# Minibinder design against TRIM69-like

The target is E3 ubiquitin-protein ligase TRIM69-like from Clupeoidei.

Target sequence: MENCLNERNACMDFISLTNYGTNYQRLSVVEPVGLVPKVHCEDITLPGSLFTVWAQMKDLIQKPPVTLDPLTASNQLVVSMDHTTIEYSEWKQEYPDNPKRFHVGVLGSQGYTSGLHCWDIEVGDSDKWIVGVVEENVDRKRLFNMERGFWSIRLSDDVYRAGIRGQTELAVNDIPWIIRVWLDYDKGRVKFCDPHKNCTLFSYTSKFKEKVFPYFCSGTPLCPMILFPGKK

Starting binder: MSRRRRERRERLREDERLLLAHIAALYEREKREIQEEFEEKMRKLKSPKEREELEKKHARELRRLGWIYEGYFDLAREIFRELLRRA

Backbone model:
């Protein structure tokens, strides 16, 4: 078995990287908590064993911290088989109704009752979407009165909105294509960021009363929303 | 700083450079593969609308690849920053 990287190629690629590495560093995100793995120094057991380090990095980065629960998806959302991608369909799907299914949107599969959590969702070129968190016992069939148990940022009609009942219009200078969500359950905080531009879009402070789930909705056909890092 | 400590830190910096070079080479290879697949599909399409849609899809794919690899670069630098701090 041959290694795809030999000593001569590694040296030549490294020299090339010194010219390009600073550009990649300037594109780095503010906080990689959603991508911060369980990698500990004891997991890097062999000094100079770069392939061990690389293998651990790939495994940790390729697992998204949040996946979708298709049983909760509205009948206008199609969830991919790997549970990382939602796409809006103008045609209602023939999903069986159930108590967990939202009229609008879909949940992440894991709910939280403590700790600090972070996930990224690619919104891409979609012109209609909602990203947020929701308490377990909200009325899933009437999630239009977003006064309690629901904290979000959304885009519709070229306006970014947040706050109670969507009353706060956000001044967004650069259109985000990724939204980072921070949930600090213990401090009762939800923060929405554009990690590419290293800026906070909106922040809530509110005591959570129950288990809280990631929440997503798309309203733009052919513009999937993808949990990062989505597909390999 | 002692001679042994200096040599250990220098080795860690060299290992970081080599890992970053490896990641960059993989990024460039995947980017090239995506570009070649896109060009192959473009040669088969005649409709201006279908071609425009494929161009948009291609741009999104490249943007996503760049973001994924920026994550690899950032993680690698964080790992070695911690290793150097402990050295």
């Amino acid at each position: 078995m041959e290694n795809c990287l030999n000593e001569r190629n590694a040296c030549m690629d490294f020299i090339s990287l010194t010219n390009y590495g600073t550009n990649y560093q300037r594109l780095s995100v503010v906080e990689p908590v959603g991508l911060v793995p369980k990698v500990h120094c004891e997991d890097i057991t062999l000094p100079g064993s770069l392939f061990t380090v690389w293998a651990q990095m790939k495994d940790l980065i390729q697992k998204p911290p949040v996946t979708l629960d298709p049983l909760t998806a509205s009948n206008q959302l199609v969830v991919s088989m790997d549970h990382t991608t939602i796409e809006y369909s103008e045609w209602k799907q023939e999903y069986p109704d159930n108590p967990k299914r939202f009229h609008v949107g879909v949940l992440g599969s894991q709910g939280y009752t403590s700790g600090l959590h972070c996930w990224d969702i690619e919104v891409g070129d979609s012109d209609k979407w909602i990203v947020g968190v929701v308490e377990e016992n909200v009325d899933r069939k009437r999630l239009f009165n977003m006064e309690r148990g629901f904290w979000s940022i959304r885009l519709s009609d070229d306006v970014y909105r947040a706050g109670i009942r969507g009353q706060t219009e956000l001044a967004v200078n650069d259109i985000p294509w990724i939204i980072r969500v921070w949930l600090d359950y213990d401090k009762g905080r939800v923060k929405f960021c554009d990690p590419h531009k290293n800026c906070t879009l909106f922040s809530y402070t509110s005591k959570f009363k129950e288990k809280v789930f990631p929440y997503f909705c798309s309203g733009t056909p052919l513009c999937p929303m993808i949990l990062f890092p989505g597909k390999k | 700083m002692s001679r042994r400590r200096r040599e250990r830190r220098e080795r860690l910096r060299e290992d970081e450079r080599l890992l970053l070079a490896h990641i960059a080479a993989l990024y460039e290879r995947e980017k090239r593969e995506i570009q070649e697949e896109f060009e192959e599909k473009m040669r088969k399409l005649k409709s201006p609308k279908e071609r425009e849609e494929l161009e948009k899809k291609h741009a999104r794919e490249l943007r996503r690849l760049g973001w994924i690899y920026e994550g690899y670069f950032d993680l690698a630098r964080e790992i070695f920053r911690e290793l150097l701090r402990r050295a």

Every structure and effect reported here comes from computational prediction, not from measurement.

## Trial 1

If you make L18V/L19K/L20E/L83A in the starting binder, predicted binding drops sharply. Binder Leu18 and Leu19, on helix 1, originally rest against target Leu50, while Leu20 and Leu83 make little or no contact. The variant cannot be placed reliably, but shortening one leucine and charging its neighbour plausibly spoils a hydrophobic patch. The starting design remains the baseline.

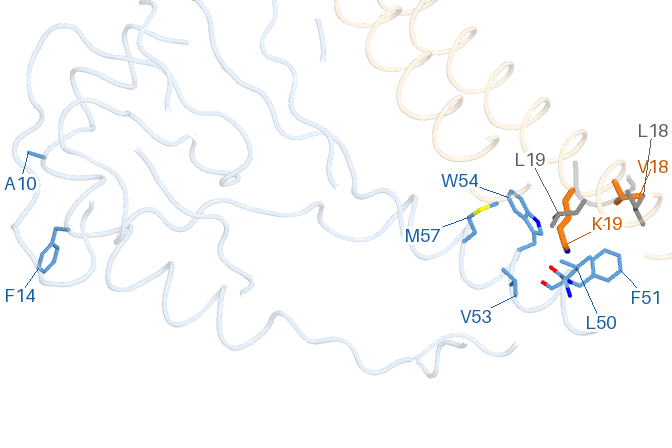
L19K and L18V near target Leu50 and Trp54, with old side chains gray, new ones orange and target residues blue. Here and below, any dashes link polar atoms that lie close in one sampled model; the discussion ignores those that don't recur across predictions.

## Trial 2

R64L/I79M gives a binder predicted to be about as tight as the baseline. On helix 2, Leu64 gives up arginine's salt bridge to target Glu122 and lies against Phe228 and Pro229. In a different pose, binder residue 79 moves from target Met57 to Val53. The new nonpolar contacts may offset the lost bridge. Neither mutation is kept.

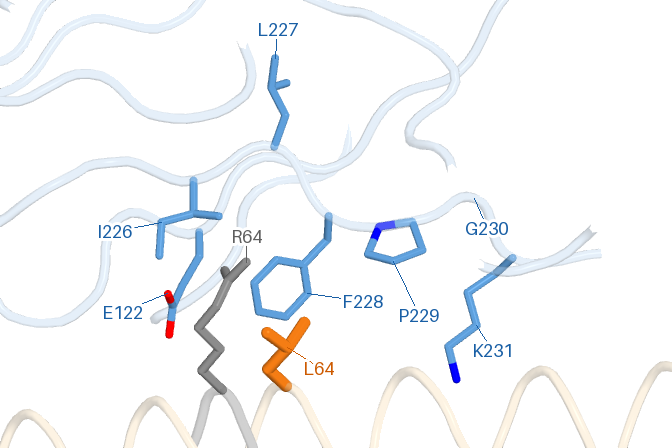
R64L beside target Glu122, Phe228 and Pro229.

## Trial 3

With D15G/L20M/L26F/R64E, modelled affinity falls steeply, and the set is dropped. In the baseline, binder Asp15 touches target Leu50, binder Leu26 touches Trp54, and binder Arg64 pairs with Glu122. No dependable pose emerges for the variant. Glu64 could repel target Glu122, and glycine could loosen helix 1.

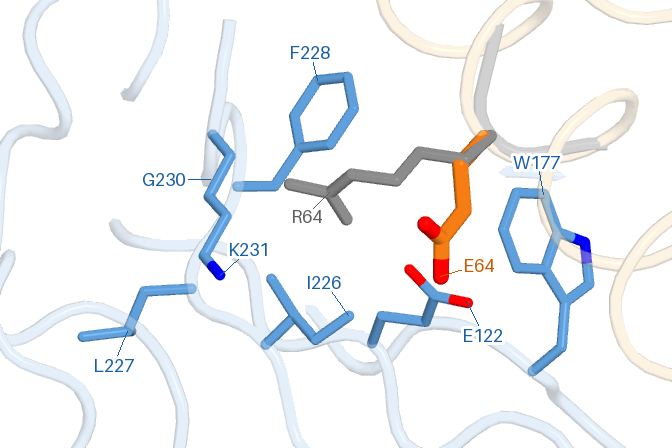
R64E near target Glu122 and Phe228, with the variant overlaid on the earlier pose.

## Trial 4

The L20W/E70S/Y72L/R86Y variant is predicted to bind worse, so the baseline stands. Of the residues replaced, only Tyr72 has steady contacts, lying against target Trp54, Lys58 and Ile61 and hydrogen bonding to Gln62. Leucine lacks both the ring and the hydroxyl, a likely cost, although the variant's placement is uncertain.

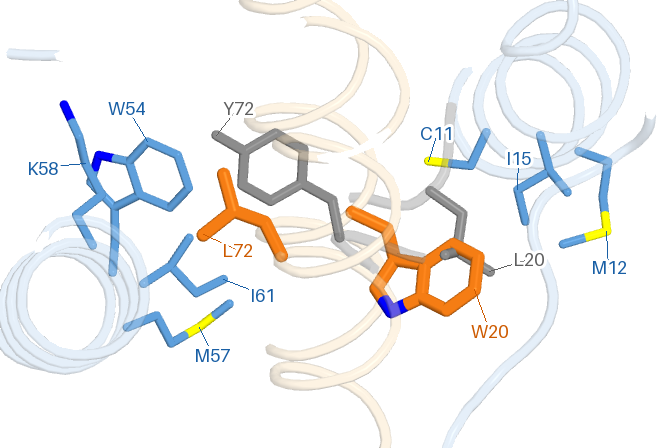
Y72L and L20W with target Trp54, Lys58 and Ile61.

## Trial 5

Computed against the baseline, H22E/W67M/G71E/Y72I is strongly negative for binding and is discarded. It replaces binder His22 and Tyr72, both on target Trp54, and binder Trp67, which sits among target Trp177, Ile178, Pro195, His196 and Phe228. Losing three rings while adding acids near hydrophobic surface may be responsible, but there is no trustworthy pose to check.

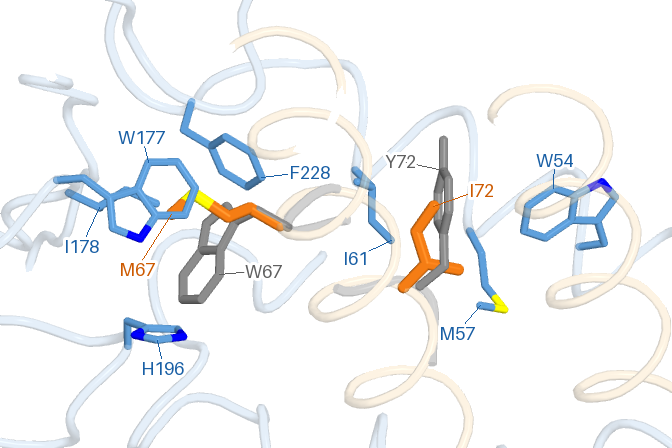
W67M and Y72I overlaid on the earlier pose, near target Trp54, Trp177 and Phe228.

## Trial 6

If you make R60E/L83R, predicted binding goes down. Binder Arg60 only grazes target Asp125 and Leu222, and binder Leu83 only grazes Cys41, so the old contacts explain little, and the new ones cannot be assigned. Repulsion between Glu60 and target Asp125 is one possibility. The baseline is unchanged.

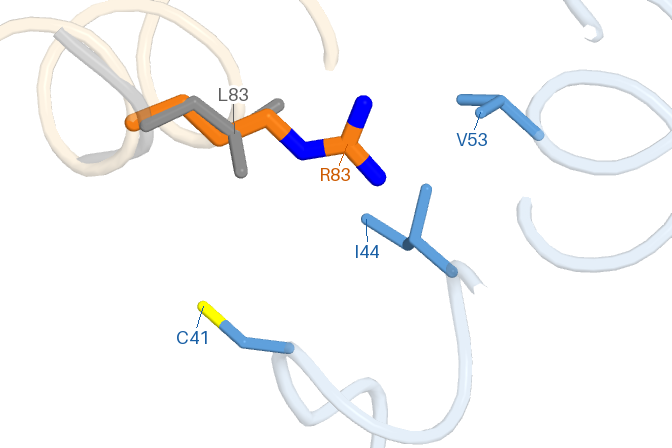
L83R overlaid on the earlier pose, near target Cys41, Ile44 and Val53.

## Trial 7

H22F/E28A gives a binder predicted to be much tighter than the baseline. Where His22 meets only target Trp54, Phe22 also reaches Ile44 and Leu46, a hydrophobic cluster that should suit a nonpolar ring. Binder residue 28 has no steady contact either way, so Phe22 is the likelier cause, though it is not tested alone.

The pose shifts, bringing binder Leu18 onto target Pro47 and binder Glu70 into a salt bridge with Lys231. Both mutations join the baseline.

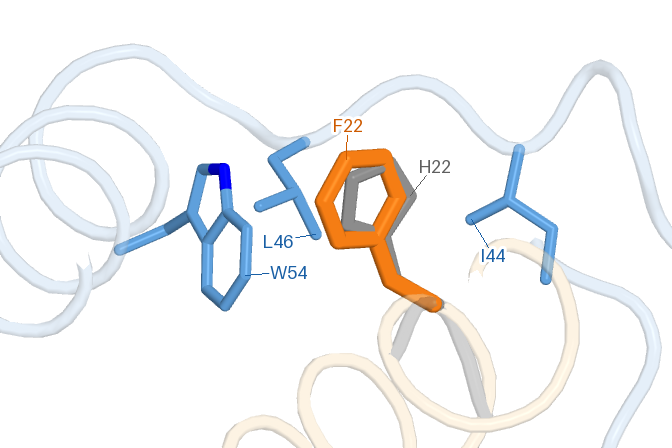
H22F with target Ile44, Leu46 and Trp54, the old binder overlaid on the new pose.

## Trial 8

With L12M/R32H/F80Y/R86Y, expected affinity falls, and none is retained. As the binder moves, His32 loses arginine's salt bridge to target Glu42, and Tyr86 loses the contact with target Ile15. Tyr80 only brushes target Leu50, where phenylalanine sits closely, perhaps because a hydroxyl suits that surface poorly. Binder residue 12 has no steady partner in either design.

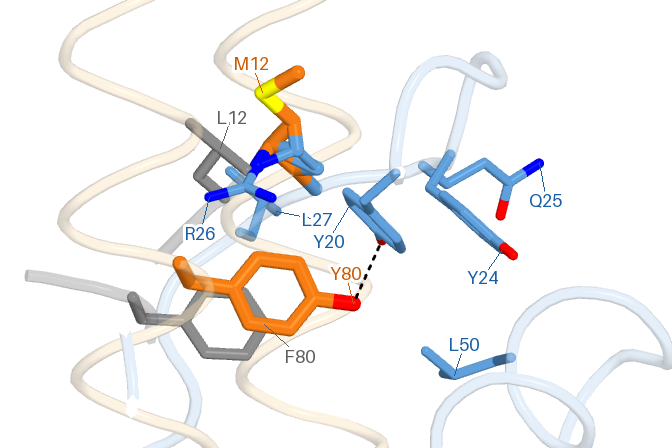
F80Y and L12M with target Tyr20, Tyr24 and Leu50.

## Trial 9

The R60V/L75Q variant is predicted to bind far worse and is set aside. In this baseline, binder Arg60 forms a salt bridge with target Asp125; valine touches Ile226 instead. Gln75 stays against target Met57 and Ile61 but loses leucine's contact with Cys11. The pose shifts, and binder Arg63 also loses its bridge to Asp125. Lost charge pairing and a polar amide on hydrophobic surface could both contribute.

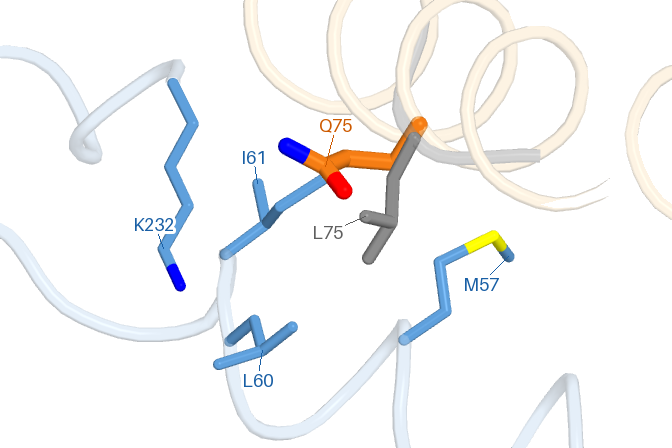
L75Q with target Met57, Leu60 and Ile61, the old binder overlaid on the new pose.

## Trial 10

Computed against the baseline, R17H/F22L is strongly negative for binding, and the pair is not kept. Binder Arg17 has no steady contact here, whereas Phe22 spans target Ile44, Leu46 and Trp54. The variant has no reliable placement, but the result suggests that leucine, although hydrophobic, cannot cover this cluster as a phenyl ring does.

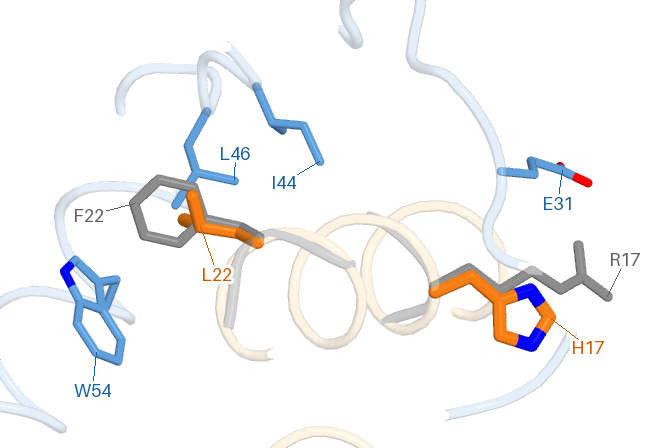
F22L and R17H overlaid on the earlier pose, near target Ile44, Leu46 and Trp54.

## Trial 11

If you make R63F/I79F, predicted binding goes up. Phe63 gives up arginine's bridge to target Asp125, keeps Trp177 and adds Ile178, His196 and Phe228, a ring-rich patch that plausibly welcomes another ring. Binder residue 79 moves from target Met57 to Val53.

In the shifted pose, binder Lys56 pairs with Asp125, although binder Glu53 brings a like charge close. Binder Arg60 reaches target Trp177, while binder Trp67 leaves Trp177 and Ile178. Both mutations are carried forward.

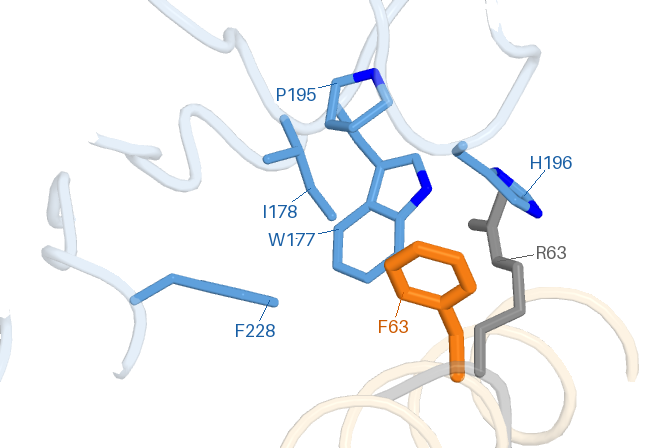
R63F with target Trp177, His196 and Phe228, the old binder overlaid on the new pose.

## Trial 12

E14R/A25Q/A59E/W67L gives a binder predicted to be tighter than the baseline. Two alanines with little or no contact become longer polar residues. Gln25 lies against target Asp43 and Ile44 and hydrogen bonds to the Ile44 backbone, while Glu59 hydrogen bonds to target His196. Arg14 has no steady partner.

Leu67 keeps only target Phe228 from tryptophan's broad footprint, but the pose adjusts, settling binder Arg64 against Glu122 and binder Ile68 against Phe228. The new hydrogen bonds may outweigh the losses, though no mutation is isolated. All four enter the baseline.

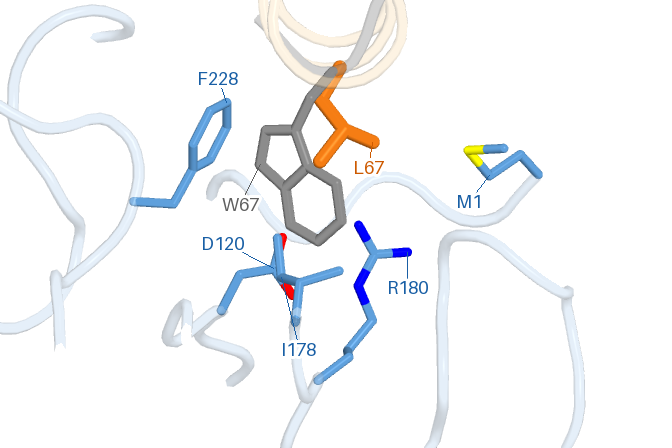
W67L with target Asp120, Ile178 and Phe228, the old binder overlaid on the new pose.

## Trial 13

With R11Q/G71A, modelled affinity holds steady, and the baseline stays. Binder residue 11 remains without steady contact, while Ala71 rests on target Ile61, which glycine only skims. Elsewhere, binder Asp15 leaves target Tyr24 and binder Leu19 leaves Met57, possibly cancelling any gain from the methyl group.

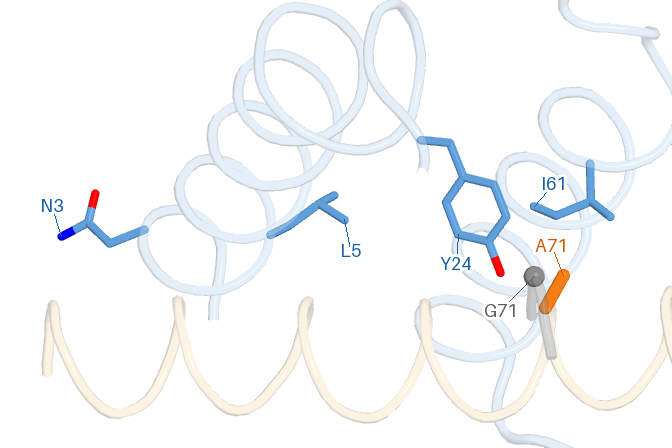
G71A near target Asn3, Leu5 and Ile61.

## Trial 14

The R29K/F79I variant is predicted to bind about as well and is not adopted. Lys29 loses arginine's salt bridge to target Asp43. Phe79 touches target Phe14, Ile15, Tyr20 and Val53, whereas isoleucine, in a shifted pose, meets Phe14 and Met57. Neither the bridge nor this ring seems essential, which hints that R63F matters more in trial 11.

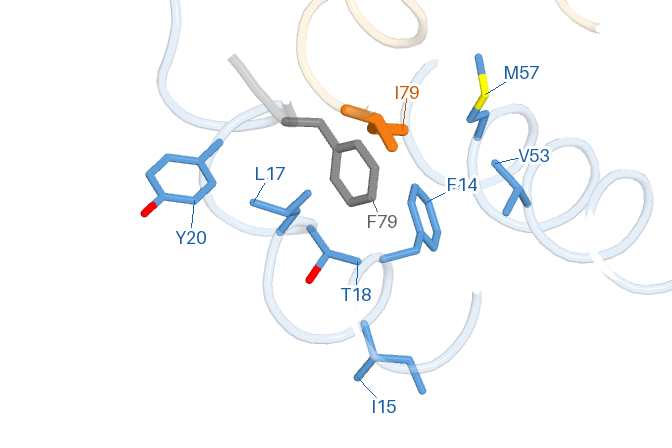
F79I with target Phe14, Tyr20, Val53 and Met57.

## Trial 15

Computed against the baseline, Q25V/F79R is negative for binding and is dropped. Val25 touches target Cys41 and Ile44, but its side chain cannot make glutamine's hydrogen bond. Arg79 keeps target Val53 and hydrogen bonds to Gln56, yet leaves Phe14, Ile15 and Tyr20. As the pose moves, binder Asp15 also loses its hydrogen bond to Tyr20. Either the missing bonds or the charge on a hydrophobic patch could account for the decline.

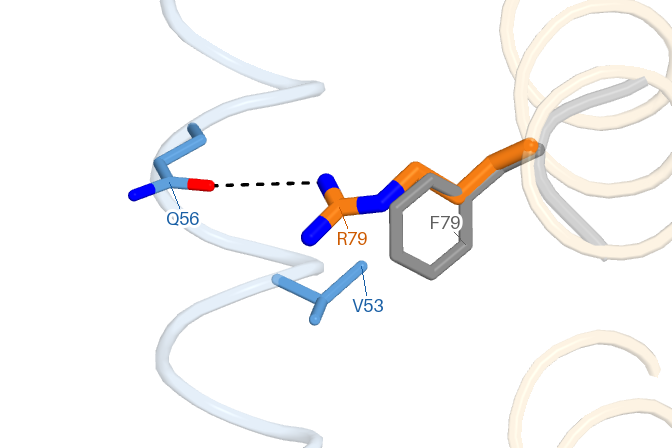
F79R with target Val53 and Gln56, the old binder overlaid on the new pose.

## Trial 16

If you make E70Q/E78Y, predicted binding drops sharply, so neither is kept. Binder residue 70 leaves target Asn3 for Pro32, Asn198 and a hydrogen bond to the Val33 backbone. Binder residue 78 trades a faint contact with target Cys11 for a hydrogen bond to Asp184. Helix 1 meanwhile loses contacts with target Tyr24 and Met57. The new bonds do not explain the drop, which may reflect a poorer overall pose.

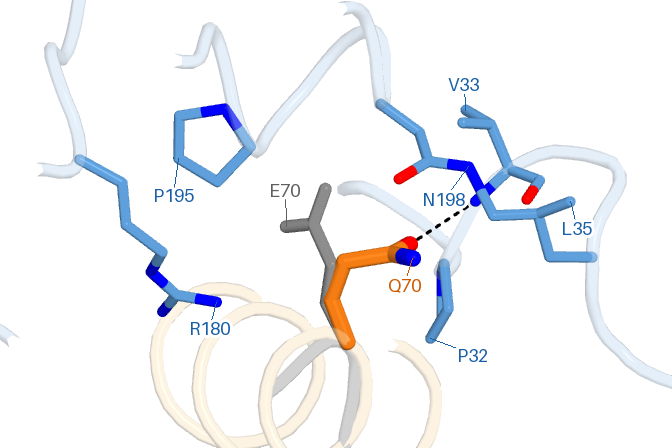
E70Q with target Pro32, Val33 and Asn198, the old binder overlaid on the new pose.

## What the target wants

The best design comes from trial 12. It carries E14R/H22F/A25Q/E28A/A59E/R63F/W67L/I79F and is predicted, with a confident interface, to bind far better than the start.

Final binder: MSRRRRERRERLRRDERLLLAFIAQLYAREKREIQEEFEEKMRKLKSPKEREELEKKHERELFRLGLIYEGYFDLAREFFRELLRRA

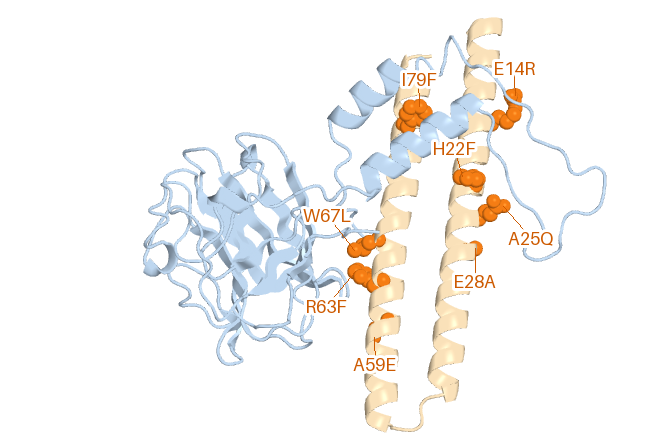
The final complex, with the target pale blue, the binder pale orange and side chains that differ from the start as orange spheres.

The predictions favor hydrophobic cover of the target surface from Leu50 to Ile61, although grouped mutations make each preference an inference. On the binder, this means Phe22 against target Ile44, Leu46 and Trp54, leucines at 18, 19 and 75, Phe80, and Tyr72 with its hydrogen bond to target Gln62. Position 79 accepts phenylalanine, isoleucine or methionine. At the second patch, around target Trp177, His196 and Phe228, they favor binder Phe63, alongside which leucine suffices at 67.

Around these patches, the favored binder residues are polar: Gln25 for the target Ile44 backbone, Glu59 for His196, and Lys56 and Arg60 for Asp125. Binder Arg64 pairs with target Glu122, though leucine appears tolerated there.

The predictions disfavor variants with acids at binder positions 60 or 64, charged or polar replacements at 19, 22, 75 or 79, loss of the rings at 22 or 72, or the E70Q/E78Y pair.